# Nanobody mutations against ribose-5-phosphate isomerase B

The target is ribose-5-phosphate isomerase B from the Bacteroidota/Chlorobiota group.

Target sequence: MKRKIAIAADHAGYEYKEIVKNFLSEKFDVQDFGTFSTNSVDYPDFVHPAATSVENGENELGILICGSGNGVQITANKHQKIRCALCWMPEIAVLARQHNDANMISMPARFISKEVAIEIAEKFLSTDFEGGRHQNRVDKIAVC

Starting nanobody, numbered sequentially along the chain: EVQLVESGGGLVQAGGSLRLSCVASGITISNNNMAWYRQPPGNERDWVATIYKSVLAYADSVKGRFTVSRDNAKNTLYLQMNSLEPEDTATYYCWDNNNRIWGQGTLVTVSS

Co-folded model of the target and the binder:
Amino acid sequence: MKRKIAIAADHAGYEYKEIVKNFLSEKFDVQDFGTFSTNSVDYPDFVHPAATSVENGENELGILICGSGNGVQITANKHQKIRCALCWMPEIAVLARQHNDANMISMPARFISKEVAIEIAEKFLSTDFEGGRHQNRVDKIAVC
Amino acid sequence: EVQLVESGGGLVQAGGSLRLSCVASGITISNNNMAWYRQPPGNERDWVATIYKSVLAYADSVKGRFTVSRDNAKNTLYLQMNSLEPEDTATYYCWDNNNRIWGQGTLVTVSS
């Protein structure tokens, strides 16, 4: 069974979402929460369903894309069980998994190349949480 | 056989109302991420509304006029469209994001 991954973007991240989804689809079961065109949309309308699917365990991990990555990250992090990390280089995605148990990432389509976006996604999905002392810190993130 | 079938489209005068239905067969949609999309003539498919758990979301162009809902007993998704405008003319599609299935569409034409 392929691992289940959520992906979503607003119109500014649409092209990057399609490229990342297509790259990942050989190895992963990628569920695309939209948007599905370049027509202008409000990012929370797509982020909330995607984040909810990760939060309830329907998808294991999630990838969000917008222009700067900030709006989708902020929106996802309103969900109590979501830890969404803004990633603009692959090394940050590795650390987000290893140290912060990030279950979602956001990417800034306007500030990274398509090739870097693919590498970020690949590193995020292939890196495990280290646990140990990092677990104690992660357990303190949510305000309940 | 797994499919989504939309109905309820037709010709309506501006200011009128229609209710679209999307009946699922071969799958259960009761907890799925369901959406309505529409494709105006000669244009790309545009998002209209989403329903998933407690999440309800609407495109700005339809807020306050359209309501998405679901009847789990009938395995049916609805779109109530009020105060219709000519710009609402499109083929309306039901989308099941969990099973990644589109319906065949139902045409709505709003005359001025």

All structures and binding effects described here are computer predictions, not measurements.

## CDR2 and the target helix

Problem 1. The starting nanobody is the first template, meaning the best design so far. What does p.Lys53Tyr in CDR2 do to it?

Solution. Predicted binding is much stronger, and Tyr53 is carried forward. The lysine only grazes the target's Thr52 and Asn56, whereas tyrosine packs against both and hydrogen-bonds to the target's Glu58. Its polar-tipped ring plausibly suits this polar end of the helix. Elsewhere, binder Val55 gains contact with target His48, and binder Asn97 hydrogen-bonds to the backbone of target Asp32.

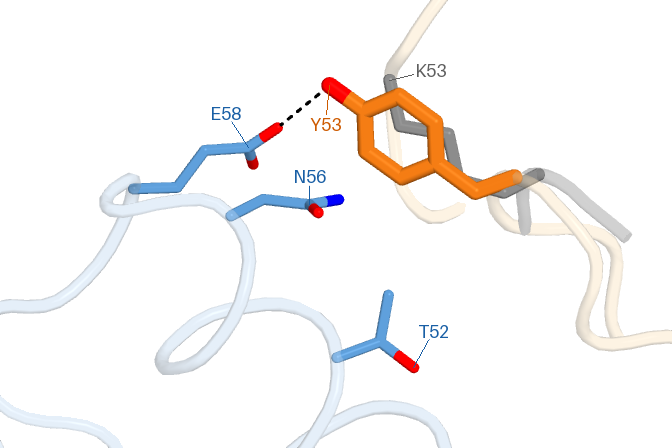
The p.Lys53Tyr site, with the old side chain in gray, the new one in orange, and target Thr52, Asn56 and Glu58 in blue. Dashes in these pictures mark polar contacts in a single prediction; only those that persist from model to model count as bonds in the text.

Problem 2. How does the neighboring mutation p.Tyr52Phe fare?

Solution. It is predicted to impair binding greatly, and the template stands. Binder Tyr52 rests on the target's Pro49, Thr52, Ser53 and Glu58, and hydrogen-bonds to Glu58. With phenylalanine, no reliable binding arrangement emerges. Since only the hydroxyl is removed, that hydrogen bond is probably important.

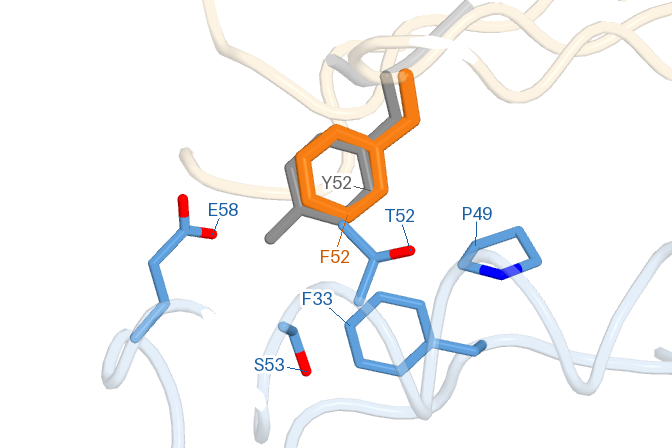
The p.Tyr52Phe site with target Phe33, Pro49, Thr52, Ser53 and Glu58.

Problem 3. What follows from placing an acid in CDR2 with p.Tyr53Glu?

Solution. Predicted binding is essentially unchanged, so Tyr53 stays. Glutamate still packs on target Thr52 but trades the hydrogen bond to target Glu58 for one to Asn56, to which binder Tyr52 now also bonds. These gains may offset having two negative charges close together, on binder Glu53 and target Glu58. An aromatic ring seems dispensable here.

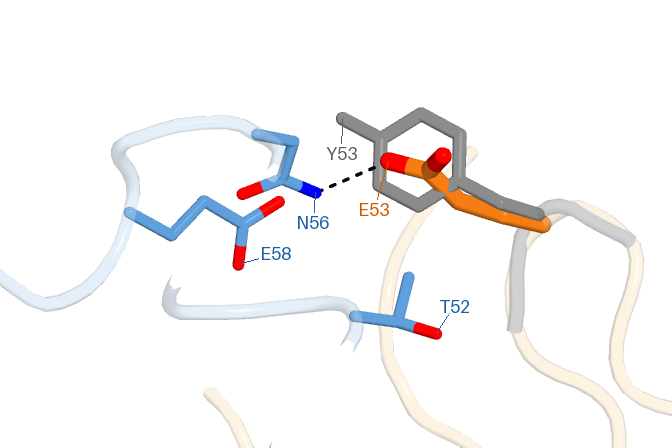
The p.Tyr53Glu site with target Thr52, Asn56 and Glu58.

Problem 4. Can an aliphatic side chain serve in place of a ring, as in p.Tyr52Leu?

Solution. Predicted binding is far weaker, and the mutation is dropped. The nanobody adopts a different pose, with Leu52 against the target's Phe23 and Ile118 instead of the Pro49 region. Leucine has neither ring nor hydroxyl and presumably cannot anchor CDR2 at the original site.

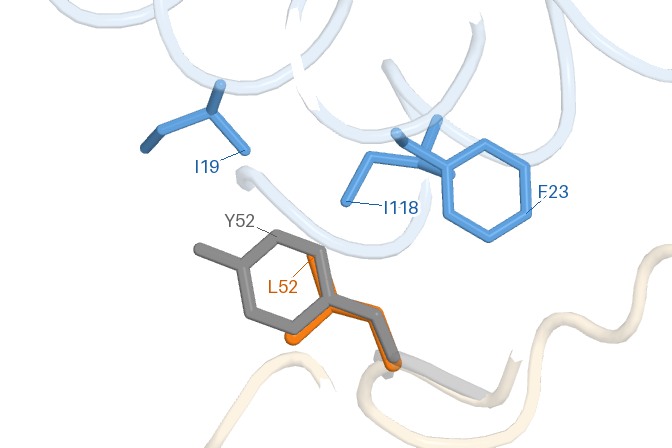
The p.Tyr52Leu site with target Ile19, Phe23 and Ile118, the template being superimposed on the new pose.

Problem 5. What happens with p.Thr50Arg, at the start of CDR2?

Solution. The mutation is predicted to impair binding severely and is not kept. Binder Thr50 only brushes target Pro49, and the arginine variant has no dependable pose. A long, charged side chain may not fit where threonine sits, although there are no new contacts to confirm this.

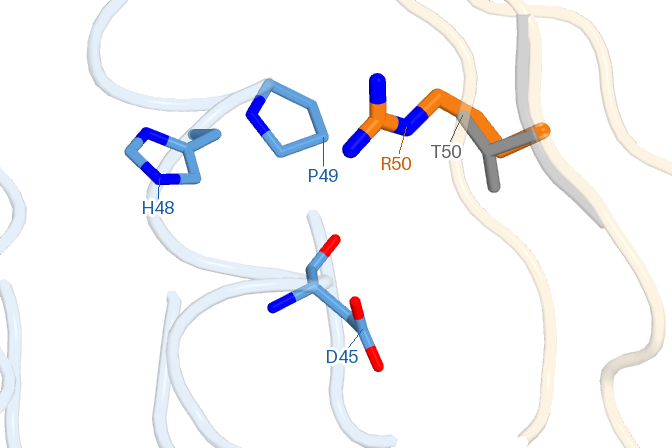
The p.Thr50Arg site with target Asp45, His48 and Pro49, the variant being superimposed on the template's pose.

## CDR3 and the target strand

Problem 6. What is the effect of shortening a CDR3 side chain with p.Asn98Ser?

Solution. Predicted binding is weaker, so Asn98 remains. The asparagine hydrogen-bonds to the target's Glu58, while serine makes only marginal contact with the target's Gln31. Serine is also polar but is probably too short to reach a partner.

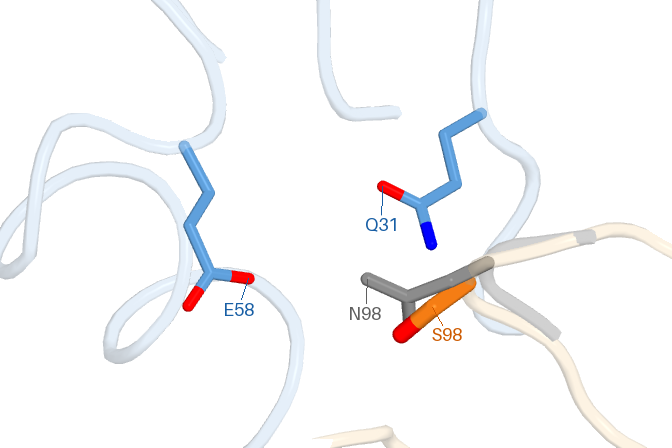
The p.Asn98Ser site with target Gln31 and Glu58.

Problem 7. How does the design respond to p.Asn97Tyr, one position earlier?

Solution. This trial gives much weaker predicted binding, and the template is retained. Binder Asn97 packs on target Gln31, bonds to it through its own backbone, and also hydrogen-bonds to the backbone of target Asp32. The tyrosine variant yields no trustworthy pose. Such close pairing with a strand likely depends on asparagine's particular shape and amide group.

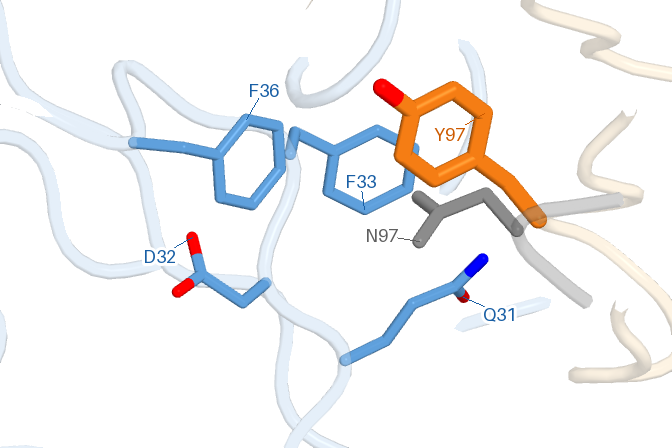
The p.Asn97Tyr site with target Gln31, Asp32, Phe33 and Phe36.

## CDR1 and the edge of the interface

Problem 8. What does p.Asn31Phe do in CDR1?

Solution. A large loss of binding is predicted, and Asn31 stays. Both side chains lie at the very limit of contact with the target's Glu58, so the contacts do not explain the result.

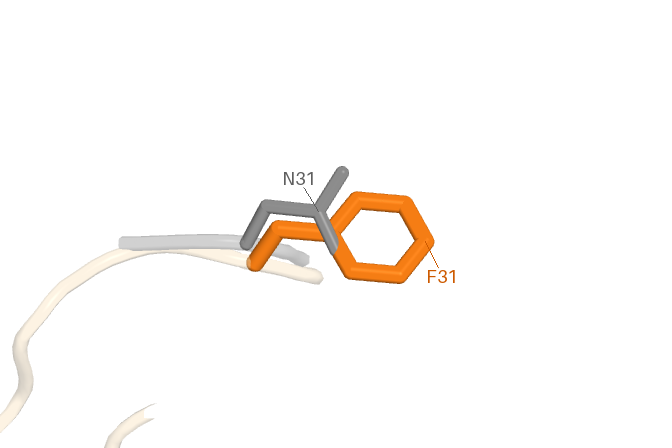
The p.Asn31Phe site, with no target residue close enough to be drawn.

Problem 9. What about p.Tyr58Ile, at the far end of CDR2?

Solution. It is predicted to improve binding, and Ile58 joins the template. Tyrosine and isoleucine alike scarcely reach the target's Asp45, so direct contact does not account for the gain. An indirect effect on how CDR2 is held is one possibility.

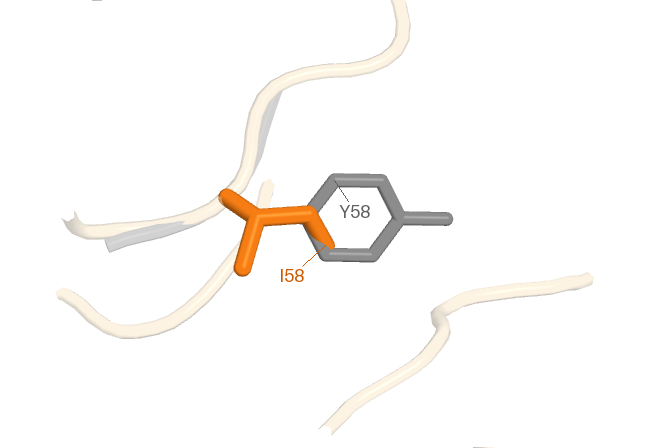
The p.Tyr58Ile site, with no target residue close enough to be drawn.

Problem 10. What results from lengthening a CDR1 amide with p.Asn33Gln?

Solution. Predicted binding falls sharply, and the mutation is discarded. Glutamine keeps asparagine's packing on target Phe33 and adds a hydrogen bond to that residue's backbone, but the pose shifts. Binder Trp47 and Ala57 gain contact with target Phe36 and Phe46, respectively. Meanwhile Trp47 loses target Asp45, binder Tyr52 stops packing on target Glu58, and binder Tyr53 leaves target Thr52. The extra length seems to buy one bond at the cost of CDR2's fit.

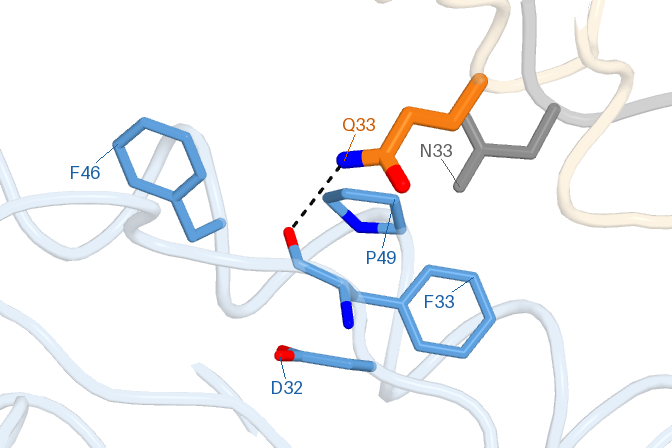
The p.Asn33Gln site with target Asp32, Phe33, Phe46 and Pro49.

## Around target Pro49 and Gln31

Problem 11. How does CDR2 respond to p.Tyr53Pro?

Solution. Predicted binding is far weaker, so the template is unchanged. Tyrosine's contacts with the target's Thr52, Asn56 and Glu58 disappear, and proline makes no stable ones of its own. Binder Arg100 also stops packing on target Gln31. Unlike tyrosine or glutamate, proline offers no hydrogen-bonding side chain, and it may distort the loop.

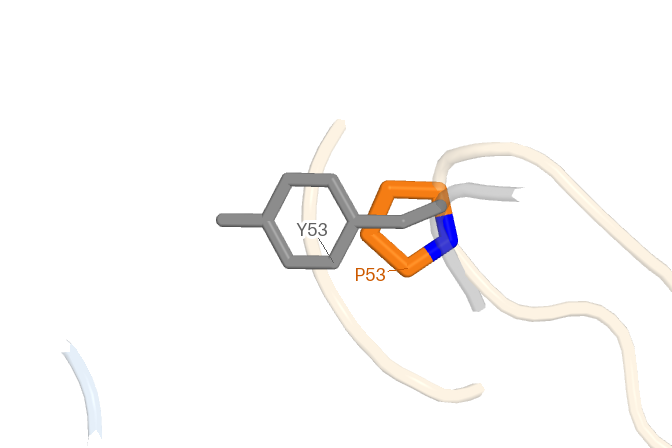
The p.Tyr53Pro site, with the template superimposed on the new pose and no target residue close enough to be drawn.

Problem 12. What does p.Tyr52Phe do now that the template carries Ile58?

Solution. Again it is predicted to impair binding greatly, and Tyr52 is kept. This time phenylalanine reproduces tyrosine's packing on the target's Pro49, Thr52, Ser53 and Glu58. Only the hydrogen bond to Glu58 is missing, which points more directly to the hydroxyl as the feature that matters.

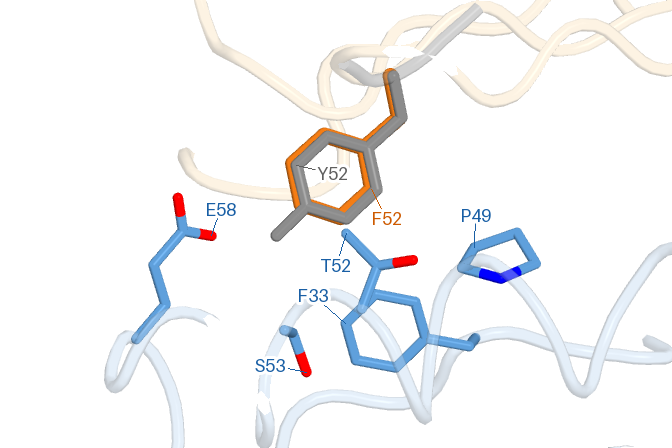
The p.Tyr52Phe site in the Ile58 template, with target Phe33, Pro49, Thr52, Ser53 and Glu58.

Problem 13. What is the effect of a larger CDR2 side chain, p.Val55Trp?

Solution. Predicted binding is stronger, and Trp55 enters the template. Tryptophan keeps valine's packing on the target's His48 and Pro49 and adds a hydrogen bond to the target's Thr52. Its broad ring and NH donor appear to suit this partly polar helix face.

Other contacts rearrange and may contribute. Binder Trp47 takes over target Phe36 from binder Tyr37 and leaves target Asp45. Binder Tyr52 reaches target Phe33, and binder Asn98 hydrogen-bonds to target Gln31. Binder Asp60 also ceases to sit near the like charge of target Asp42.

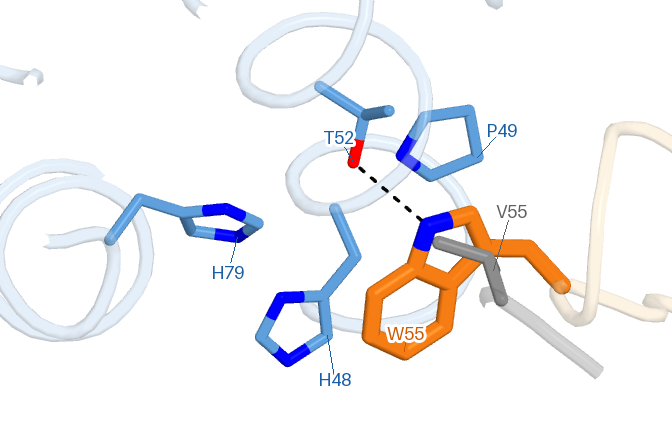
The p.Val55Trp site with target His48, Pro49, Thr52 and His79.

Problem 14. Can a small polar residue substitute in CDR3, as in p.Asn97Thr?

Solution. The substitution is predicted to impair binding and is not adopted. Threonine only skims the target's Gln31 and Asp32, losing asparagine's hydrogen bonds to both. Binder Trp55 gains packing on target Thr52, and binder Ala57 moves from target Asp45 to Phe46, but binder Tyr53 and Arg100 lose their packing on target Thr52 and Gln31, respectively. Together with the tyrosine trial, this suggests that neither size nor polarity alone replaces asparagine's geometry.

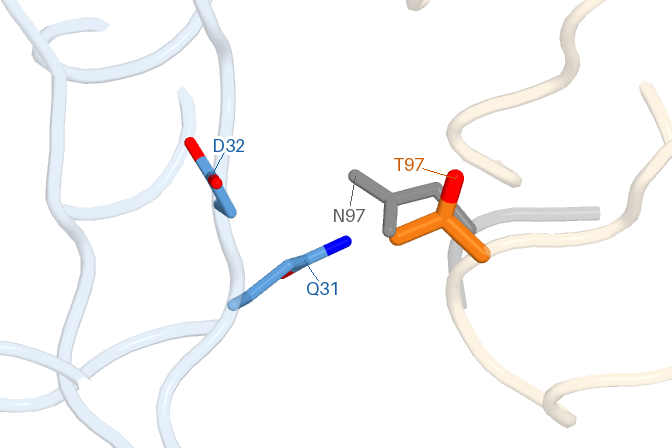
The p.Asn97Thr site with target Gln31 and Asp32.

Problem 15. What does p.Tyr52Pro do in CDR2?

Solution. Predicted binding is much weaker, and the template stands. Tyrosine packs on the target's Phe33, Pro49, Thr52 and Ser53 and bonds to Glu58, whereas proline keeps only a faint contact with Pro49. The pose shifts, breaking the hydrogen bonds from binder Trp55 to target Thr52 and from binder Asn98 to target Gln31. Binder Trp47 returns from target Phe36 to Asp45, while binder Tyr37 and Asp46 regain target Phe36 and Asn39, respectively. These framework contacts apparently cannot replace the tyrosine anchor.

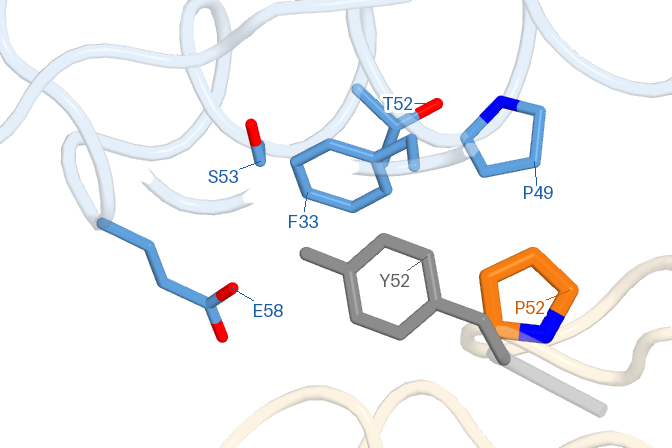
The p.Tyr52Pro site with target Phe33, Pro49, Thr52, Ser53 and Glu58.

## What the target wants from a binder

The best design is p.Lys53Tyr/p.Val55Trp/p.Tyr58Ile. Its interface is modelled with confidence, and its predicted binding is far stronger than that of the starting nanobody.

Final sequence: EVQLVESGGGLVQAGGSLRLSCVASGITISNNNMAWYRQPPGNERDWVATIYYSWLAIADSVKGRFTVSRDNAKNTLYLQMNSLEPEDTATYYCWDNNNRIWGQGTLVTVSS

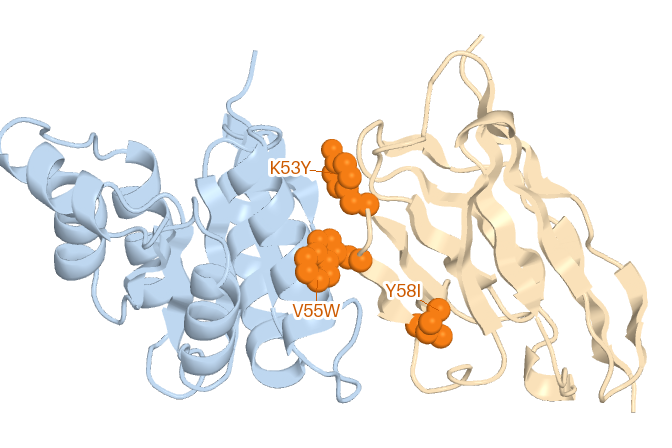
The final complex, with the target in pale blue, the binder in pale orange and the side chains that differ from the start as orange spheres.

At the target helix, the predictions favor CDR2 side chains that both pack and hydrogen-bond. Binder position 52 calls for tyrosine, with its ring on target Pro49 and its hydroxyl on target Glu58. Binder position 53 accepts tyrosine or glutamate, each able to touch target Thr52 and bond nearby. Binder position 55 favors tryptophan over target His48 and Pro49. Isoleucine is preferred to tyrosine at binder position 58, for reasons that remain unclear.

At the target strand, the predictions favor asparagine at binder positions 97 and 98, engaging target Gln31 and, for Asn97, the Asp32 backbone. Binder Asn33 sits on target Phe33. Three binder residues that were never varied complete the modelled interface: Arg100 forms a salt bridge with target Asp29, Trp47 covers target Phe36 and Phe46, and Ala57 meets target Asp45.

The predictions argue against removing the binder's Tyr52 hydroxyl, putting proline at its positions 52 or 53, shortening Asn98, lengthening Asn33 or replacing Asn97. They also disfavor the bulky residues tried at binder positions 31 and 50, even though the original side chains hardly meet the target.